# Fitting a minibinder to a Cloacibacillus DUF3168 protein

A phenylalanine sits on a helix of the DUF3168 domain-containing protein from Cloacibacillus, its broad ring next door to a small alanine. Around it lies a mostly helical site that mixes greasy side chains with polar and charged ones. This protein is our target, and the binder is a 78-residue miniprotein that meets it with two helices and the loop between them.

The target sequence, which may be one domain of the full protein: MSMFSRHAELYAALKNDAALSAVITGIYDMPPDNAASPYMQVGDTQEVSDDLLNNTGAEITTTLHIWSRYAGRKEILQINNLIFAALPEWALYDGIEIIRDSAEPDWWHGVIDIRYYEYR

The starting binder: SLEREERELRNRVRAQQRKIAILRDILAEAEGVREGEAFPFDKDRLARILRDLLEDAERKSAELRRELAEVRAEIARQ

Here is the predicted structure of the unmutated complex.
Amino acid sequence: MSMFSRHAELYAALKNDAALSAVITGIYDMPPDNAASPYMQVGDTQEVSDDLLNNTGAEITTTLHIWSRYAGRKEILQINNLIFAALPEWALYDGIEIIRDSAEPDWWHGVIDIRYYEYR
Amino acid sequence: SLEREERELRNRVRAQQRKIAILRDILAEAEGVREGEAFPFDKDRLARILRDLLEDAERKSAELRRELAEVRAEIARQ
Repeated sequence: MSMFSRHAELYAALKNDAALSAVITGIYDMPPDNAASPYMQVGDTQEVSDDLLNNTGAEITTTLHIWSRYAGRKEILQINNLIFAALPEWALYDGIEIIRDSAEPDWWHGVIDIRYYEYR
Repeated sequence: SLEREERELRNRVRAQQRKIAILRDILAEAEGVREGEAFPFDKDRLARILRDLLEDAERKSAELRRELAEVRAEIARQ
């Protein structure tokens, strides 16, 4: 498996999941200004220290975002659960933080960290 | 090796079982929505999709368990 193939597999798993596809309006790298609720964004991917992996590859963190205008947390929590169910077996779900950003007062924002190993 | 194959199959069974458990919980919540209760999605449509996904996941789990049992039997004959 190539250095970046797991990122592509993760994206494909989320994009092609039937339940997620039924409940979100889209999944984006760069959401359009008028993206309809609820949607997902695939955020930054970062390498964790090589020392933890004995220089045989890298541990990667990819951030996923959920944006929801539903009144209350029910929509974002359900999408979170569907994401967890859709993850490949090699992807570690590392938690969600749900926030109300004062700059986006109509939106609930979920931030999920996904960790996985990429081999050289 | 058979030992590597067994480990890989065991991990896939475990992941499939986790997926099934999560999907069952989501389905149970959708099916438990009372008349007039607010729910963010079309609960009947979501439930139909989840039932189809569960059917597929349970079929895959059974297939993986058969394969795992076969590999374990071969290891035991070594």

Each variant makes one change to the incumbent, the best design so far. All structures and outcomes here come from computational prediction, and none is measured.

## A to G at position 21

Would you expect A to G at position 21 to loosen the binder's hold on the target?

Result: No, the predicted hold is about the same. Neither alanine nor glycine makes a steady target contact from this spot on helix 1. Glycine generally destabilizes helices, but seems tolerated here. The incumbent keeps A21.

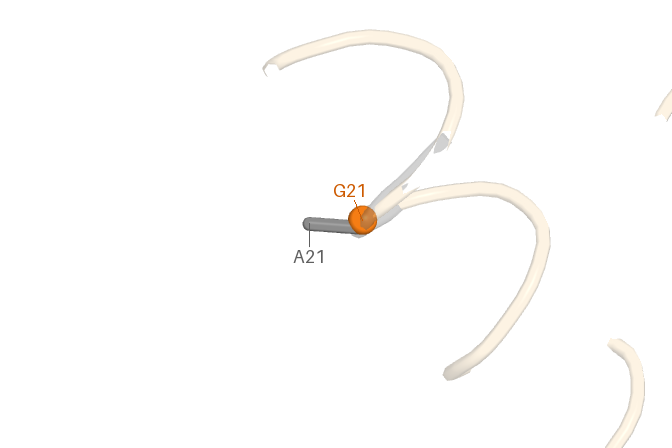
A to G at position 21, with the old side chain gray and the new one orange; target residues, blue in these close-ups, are too distant to appear. Throughout, dashed lines are the polar contacts of just the one model drawn; the text follows the consensus of the predictions, so the two can differ.

## R to Q at position 45

What is the expected binding outcome of R to Q at position 45?

Result: Probably unchanged binding. The binder's R45, on helix 2, rests against target A22, while glutamine finds no lasting partner. That contact apparently contributes little, and the incumbent stands.

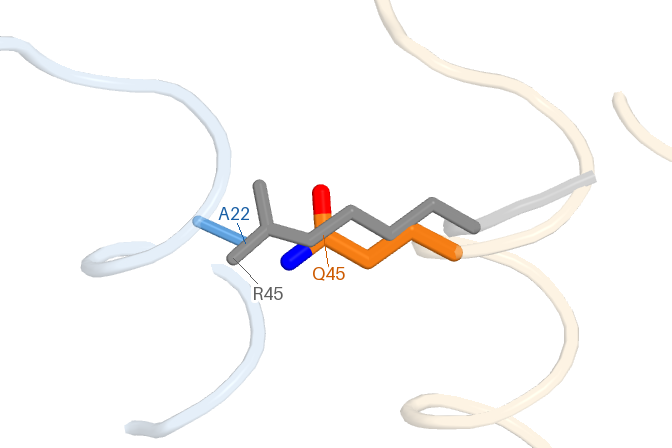
R to Q at position 45, beside target A22.

## L to P at position 50

Does L to P at position 50 weaken or strengthen binding?

Result: It greatly weakens predicted binding. The binder's L50 only grazes target A19 and L82, yet with proline the binder cannot be placed reliably. Proline lacks the backbone NH that a helix uses for hydrogen bonding, so damage to helix 2 is a plausible cause. L50 stays.

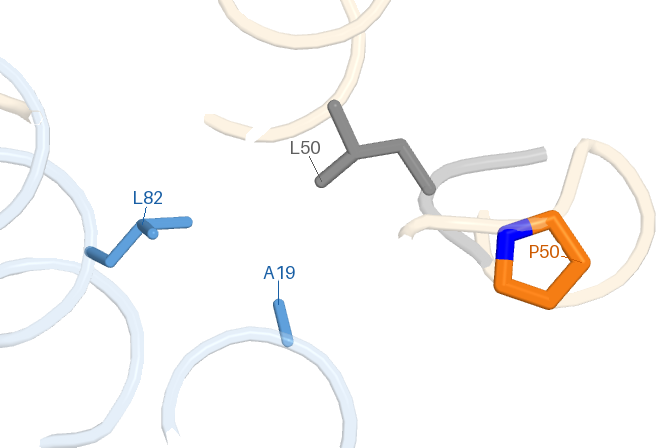
L to P at position 50, laid onto the incumbent's pose, with target A19 and L82.

## I to L at position 26

Is I to L at position 26 a neutral change as far as binding goes?

Result: No, it is predicted to be beneficial, and this variant becomes the incumbent. Both side chains reach from helix 1 to target N81 and L82. Elsewhere, binder R12 gains a salt bridge with target E89 and binder F39 settles against target Q78, while binder A38 loses its backbone hydrogen bond to target K74. Leucine branches farther from the backbone and suits helices better, which may let the binder seat itself more comfortably.

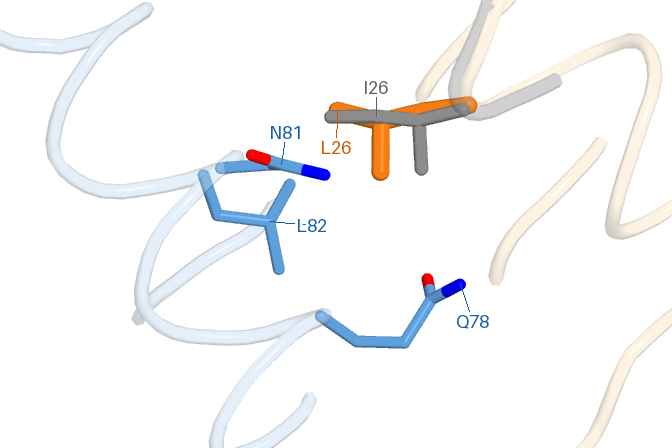
I to L at position 26, with target Q78, N81 and L82.

## E to R at position 29

Would E to R at position 29 count as an affinity-maturing change?

Result: No, it sharply erodes predicted affinity. The binder's E29, on helix 1, hydrogen-bonds to target Q78, whereas arginine holds no steady contact. Binder A38 regains its bond to target K74, but helix 1 loses packing on target N81, A85 and E89. Arginine cannot replace glutamate as a hydrogen-bond acceptor, and its positive charge may sit poorly near target K74.

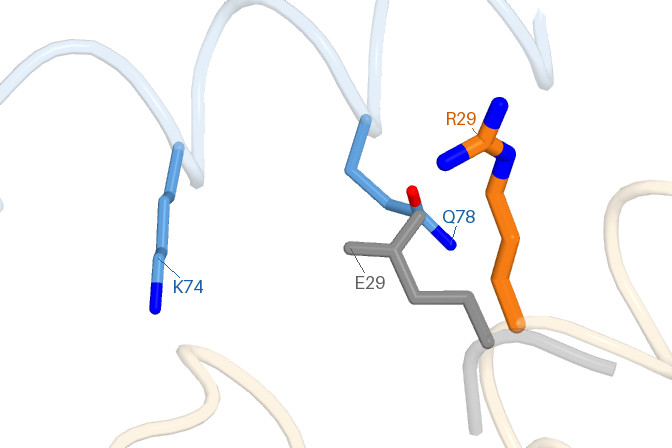
E to R at position 29, with target K74 and Q78.

## E to M at position 29

Would you expect E to M at position 29 to loosen the binder's hold?

Result: Yes, the modelled hold is far looser. Methionine lies against target Q78 but gives up the hydrogen bond, and the return of the bond between binder A38 and target K74 does not compensate. Together with the arginine variant, this suggests that the position needs glutamate's polar chemistry. E29 stays.

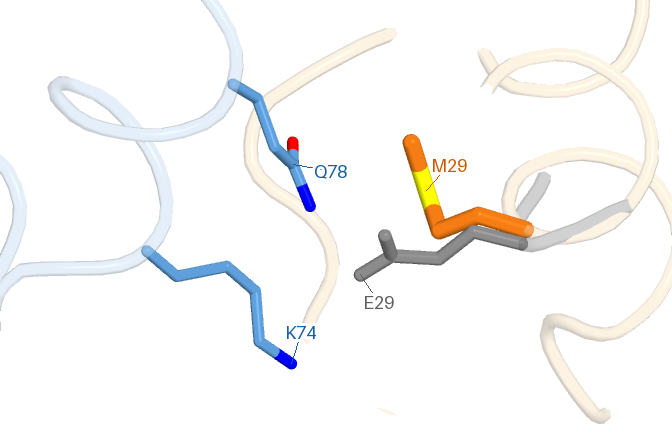
E to M at position 29, near target K74 and Q78.

## I to M at position 22

What is the expected binding outcome of I to M at position 22?

Result: Probably much improved binding, making this the incumbent, with both M22 and L26. Isoleucine and methionine touch the same target residues from helix 1, namely N81, F84 and A85, so the contacts alone do not explain the gain. Methionine's flexible, unbranched chain may mould more closely to the ring of target F84 and the small alanine beside it.

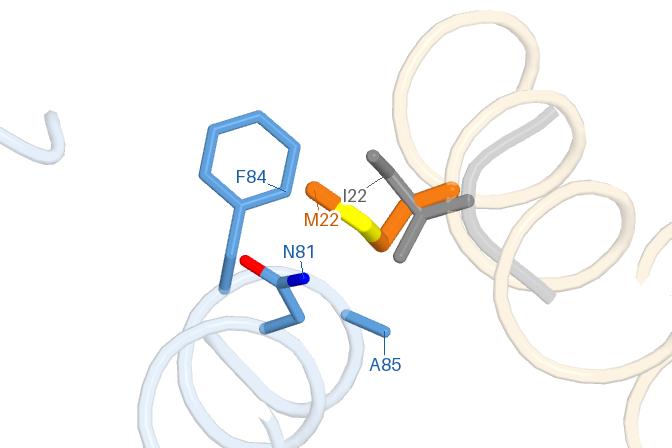
I to M at position 22, with target N81, F84 and A85.

## F to L at position 39

Does F to L at position 39 weaken or strengthen binding?

Result: It weakens predicted binding. The binder's F39, in the loop, leans on target Q78, and leucine does not keep that contact. Binder E29 also loses its hydrogen bond to target Q78, and binder P40 leaves target Y70 and K74. Binder L46 and L50 pick up packing around target A19, suggesting a shift toward helix 2 that fails to repay the losses.

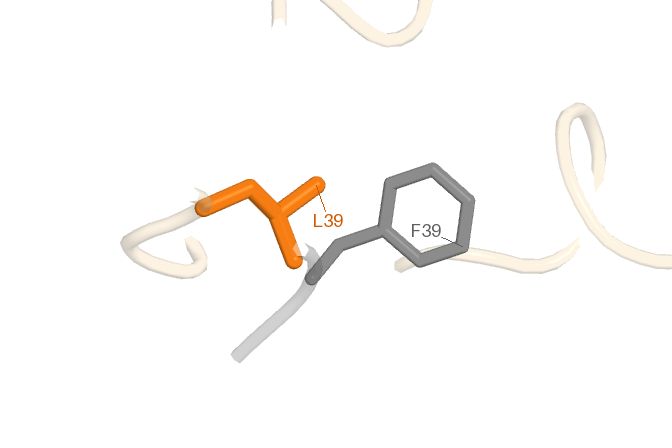
F to L at position 39, with the earlier binder laid onto the new pose and no target residue near enough to draw.

## M to F at position 22

Is M to F at position 22 neutral for binding?

Result: No, it is predicted to be highly detrimental. Phenylalanine keeps methionine's contacts with target N81 and F84 but misses A85, and binder R18 comes away from target F84. A rigid ring is probably the wrong shape for this patch, however hydrophobic it is.

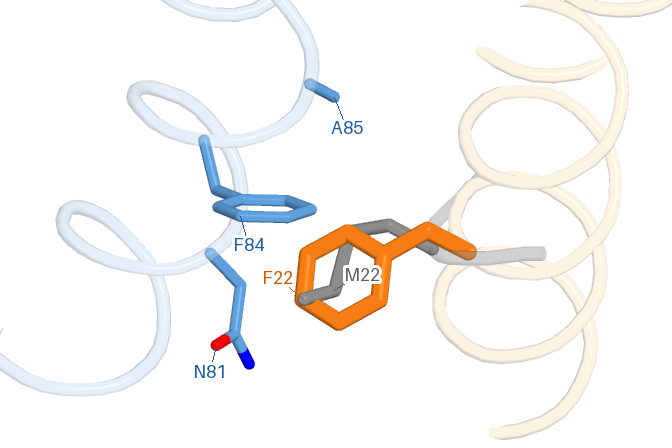
M to F at position 22, beside target N81, F84 and A85.

## P to W at position 40

Would P to W at position 40 mature the binder's affinity?

Result: No, computed affinity falls steeply. The binder's P40 nestles against target Y70, K74 and E75, while the much larger tryptophan merely brushes K74. Its loop neighbour F41 also loses target V23, E75 and Q78, though binder L46 gains target A19. Proline's compact, constrained ring likely both fits the surface and shapes the loop that presents F41.

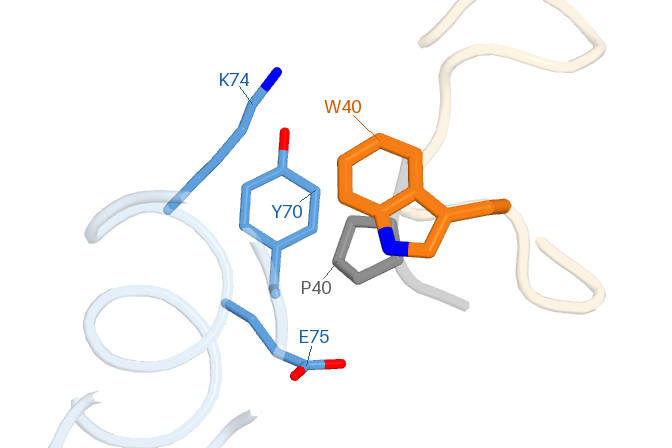
P to W at position 40, with the earlier binder laid onto the new pose, near target Y70, K74 and E75.

## M to Q at position 22

Would you expect M to Q at position 22 to loosen the binder's hold?

Result: Yes, the predicted hold loosens greatly. Glutamine still touches target F84 and A85 but no longer N81. Binder R18 again loses target F84, while binder A38 recovers its bond to target K74. Glutamine has roughly methionine's length and flexibility, so its polar tip is the likely liability against this largely nonpolar patch. M22 stays.

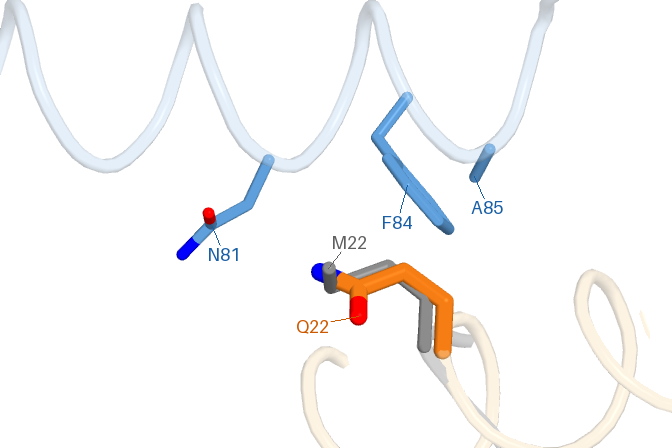
M to Q at position 22, with target N81, F84 and A85.

## F to L at position 41

What is the expected binding outcome of F to L at position 41?

Result: Probably much diminished binding. From the loop, binder F41 spans target V23, E75, Q78 and I79, whereas leucine reaches only V23 and Q78. New contacts from binder A38 to target K74 and from binder P40 to target Q78 do not rescue it. The space seems to call for the breadth of an aromatic ring.

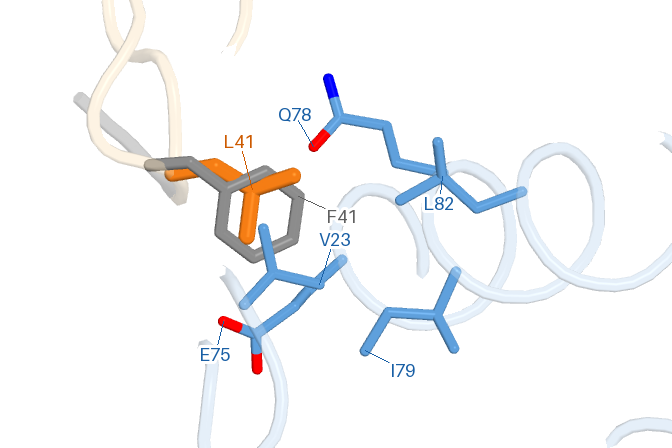
F to L at position 41, among target V23, E75, Q78, I79 and L82.

## F to M at position 39

Does F to M at position 39 weaken or strengthen binding?

Result: It weakens modelled binding. Like leucine, methionine drops the contact with target Q78, and binder E29's hydrogen bond goes with it. Binder P40 slips off target K74 and E75, while binder L46 meets target A19 and V23. A flexible hydrophobic chain apparently cannot brace the loop as the ring does.

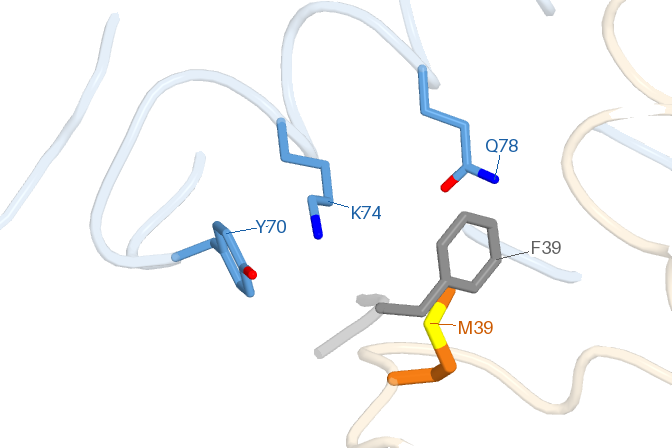
F to M at position 39, with target Y70, K74 and Q78.

## F to G at position 39

Is F to G at position 39 a neutral change for binding?

Result: No, it is predicted to be severely detrimental. With no side chain here, both the packing on target Q78 and binder E29's hydrogen bond disappear. Binder P40 loses target Y70 and binder K19 loses target A85, while binder L46 again finds target A19 and V23. The penalty exceeds that of leucine or methionine, perhaps because glycine also makes the loop floppier. F39 stays.

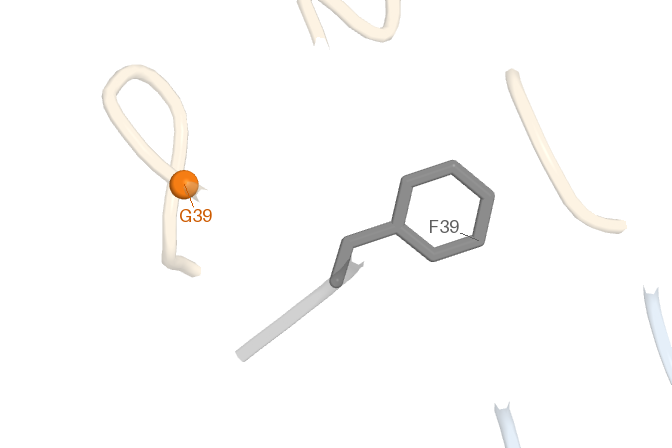
F to G at position 39, with the earlier binder laid onto the new pose and no target residue within drawing range.

## F to D at position 41

Would F to D at position 41 be considered affinity-maturing?

Result: No, it erodes predicted affinity heavily. Aspartate keeps none of phenylalanine's contacts, and binder P40 parts from target Y70 and K74, although binder L46 gains target A19 and V23. A short, negative side chain is probably a poor match for the target's greasy V23 and I79 and its acidic E75. F41 stays.

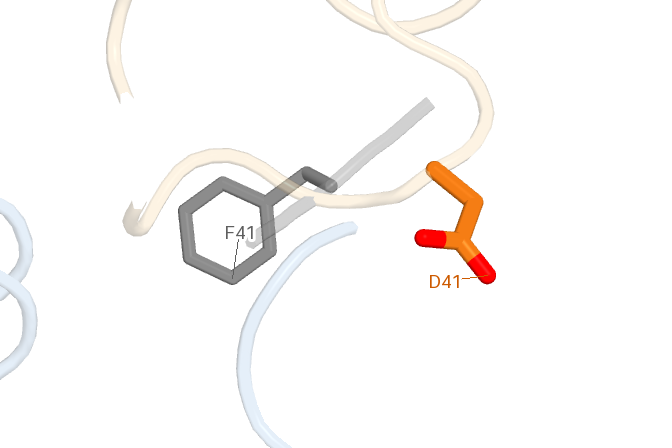
F to D at position 41, with the earlier binder laid onto the new pose and no target residue close enough to show.

## L to R at position 50

Would you expect L to R at position 50 to loosen the binder's hold?

Result: Yes, the computed hold is far weaker. Leucine's light touch on target A19 and L82 gives way to a complex with no dependable arrangement. Arginine is comfortable in helices, so helix breaking cannot explain both this and the proline result. Binder L50 may instead supply hydrophobic packing that keeps the binder in shape.

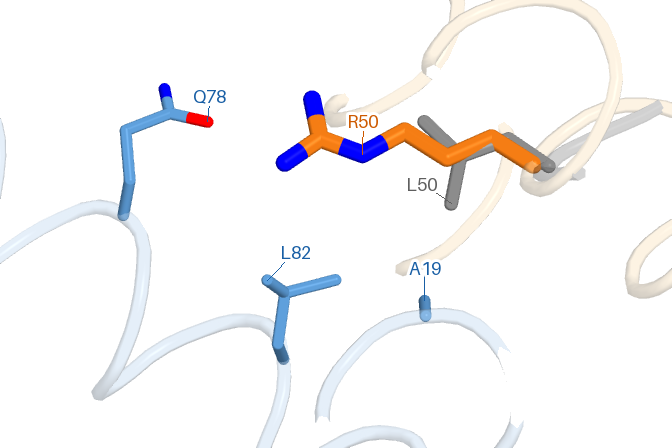
L to R at position 50, laid onto the incumbent's pose, with target A19, Q78 and L82.

## A to L at position 15

What is the expected binding outcome of A to L at position 15?

Result: Probably much weaker binding. Both residues touch target E89 from helix 1, but with leucine, binder K19 and M22 lose their packing on target A85. Binder K19 instead hydrogen-bonds to the backbone of target L87. The added bulk may wedge this stretch of helix out of place. A15 stays.

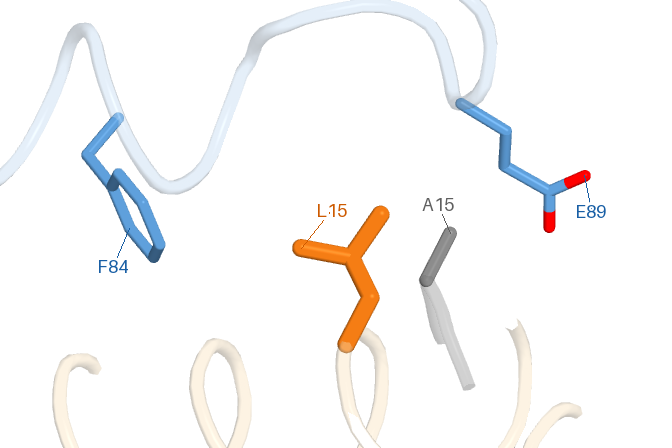
A to L at position 15, with target F84 and E89.

## L to E at position 53

Does L to E at position 53 weaken or strengthen binding?

Result: Neither; predicted binding is about steady. The binder's L53, on helix 2, skims target D17, A18 and A19. Glutamate hydrogen-bonds to the backbone of target A18 and A19, but also brings its negative charge close to target D17. The benefit and the repulsion may cancel, and the incumbent keeps L53.

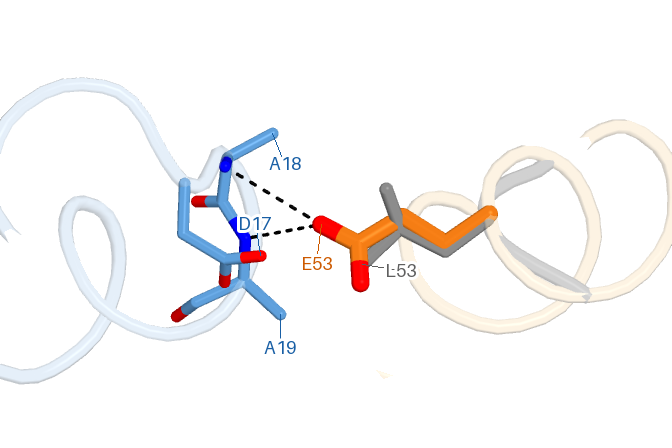
L to E at position 53, beside target D17, A18 and A19.

## The final design and what this target wants

The best design carries I to L at position 26 and I to M at position 22. It is predicted to bind far better than the starting binder, and its interface is modelled with confidence.

Its sequence: SLEREERELRNRVRAQQRKIAMLRDLLAEAEGVREGEAFPFDKDRLARILRDLLEDAERKSAELRRELAEVRAEIARQ

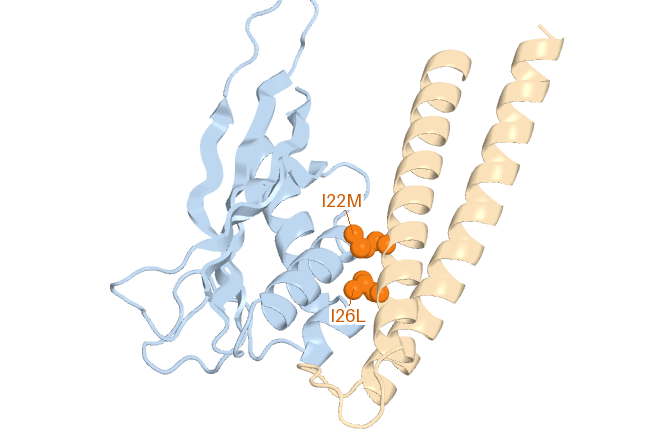
The whole final complex, with the target pale blue, the binder pale orange and the changed side chains, M22 and L26, as orange spheres.

On the binder's helix 1, the predictions favor closely fitted nonpolar side chains. Methionine at 22 suits target N81, F84 and A85 better than the branched, aromatic or polar alternatives tried. Leucine at 26 beats isoleucine against target N81 and L82, and position 15 does better staying small beside target E89. Polar contacts flank this strip: binder R12 and Q16 engage target E89, and position 29 favors a glutamate that hydrogen-bonds to target Q78.

In the binder's loop, the predictions favor keeping phenylalanine, proline and phenylalanine at 39 to 41. The first ring rests on target Q78, the proline fits against target Y70, K74 and E75, and the second ring spans target V23, E75, Q78 and I79. Avoid shrinking either ring, putting an acid at 41 or swapping the proline for something bulky.

On helix 2, the predictions favor leucine at 50 over proline or arginine, despite its slight contact with the target. Binder positions 45 and 53, like 21 on helix 1, tolerate the changes tried without benefiting. Finally, avoid judging a change by one new contact: the hydrogen bond from binder A38 and the packing from binder L46 repeatedly turn up in variants predicted to bind worse.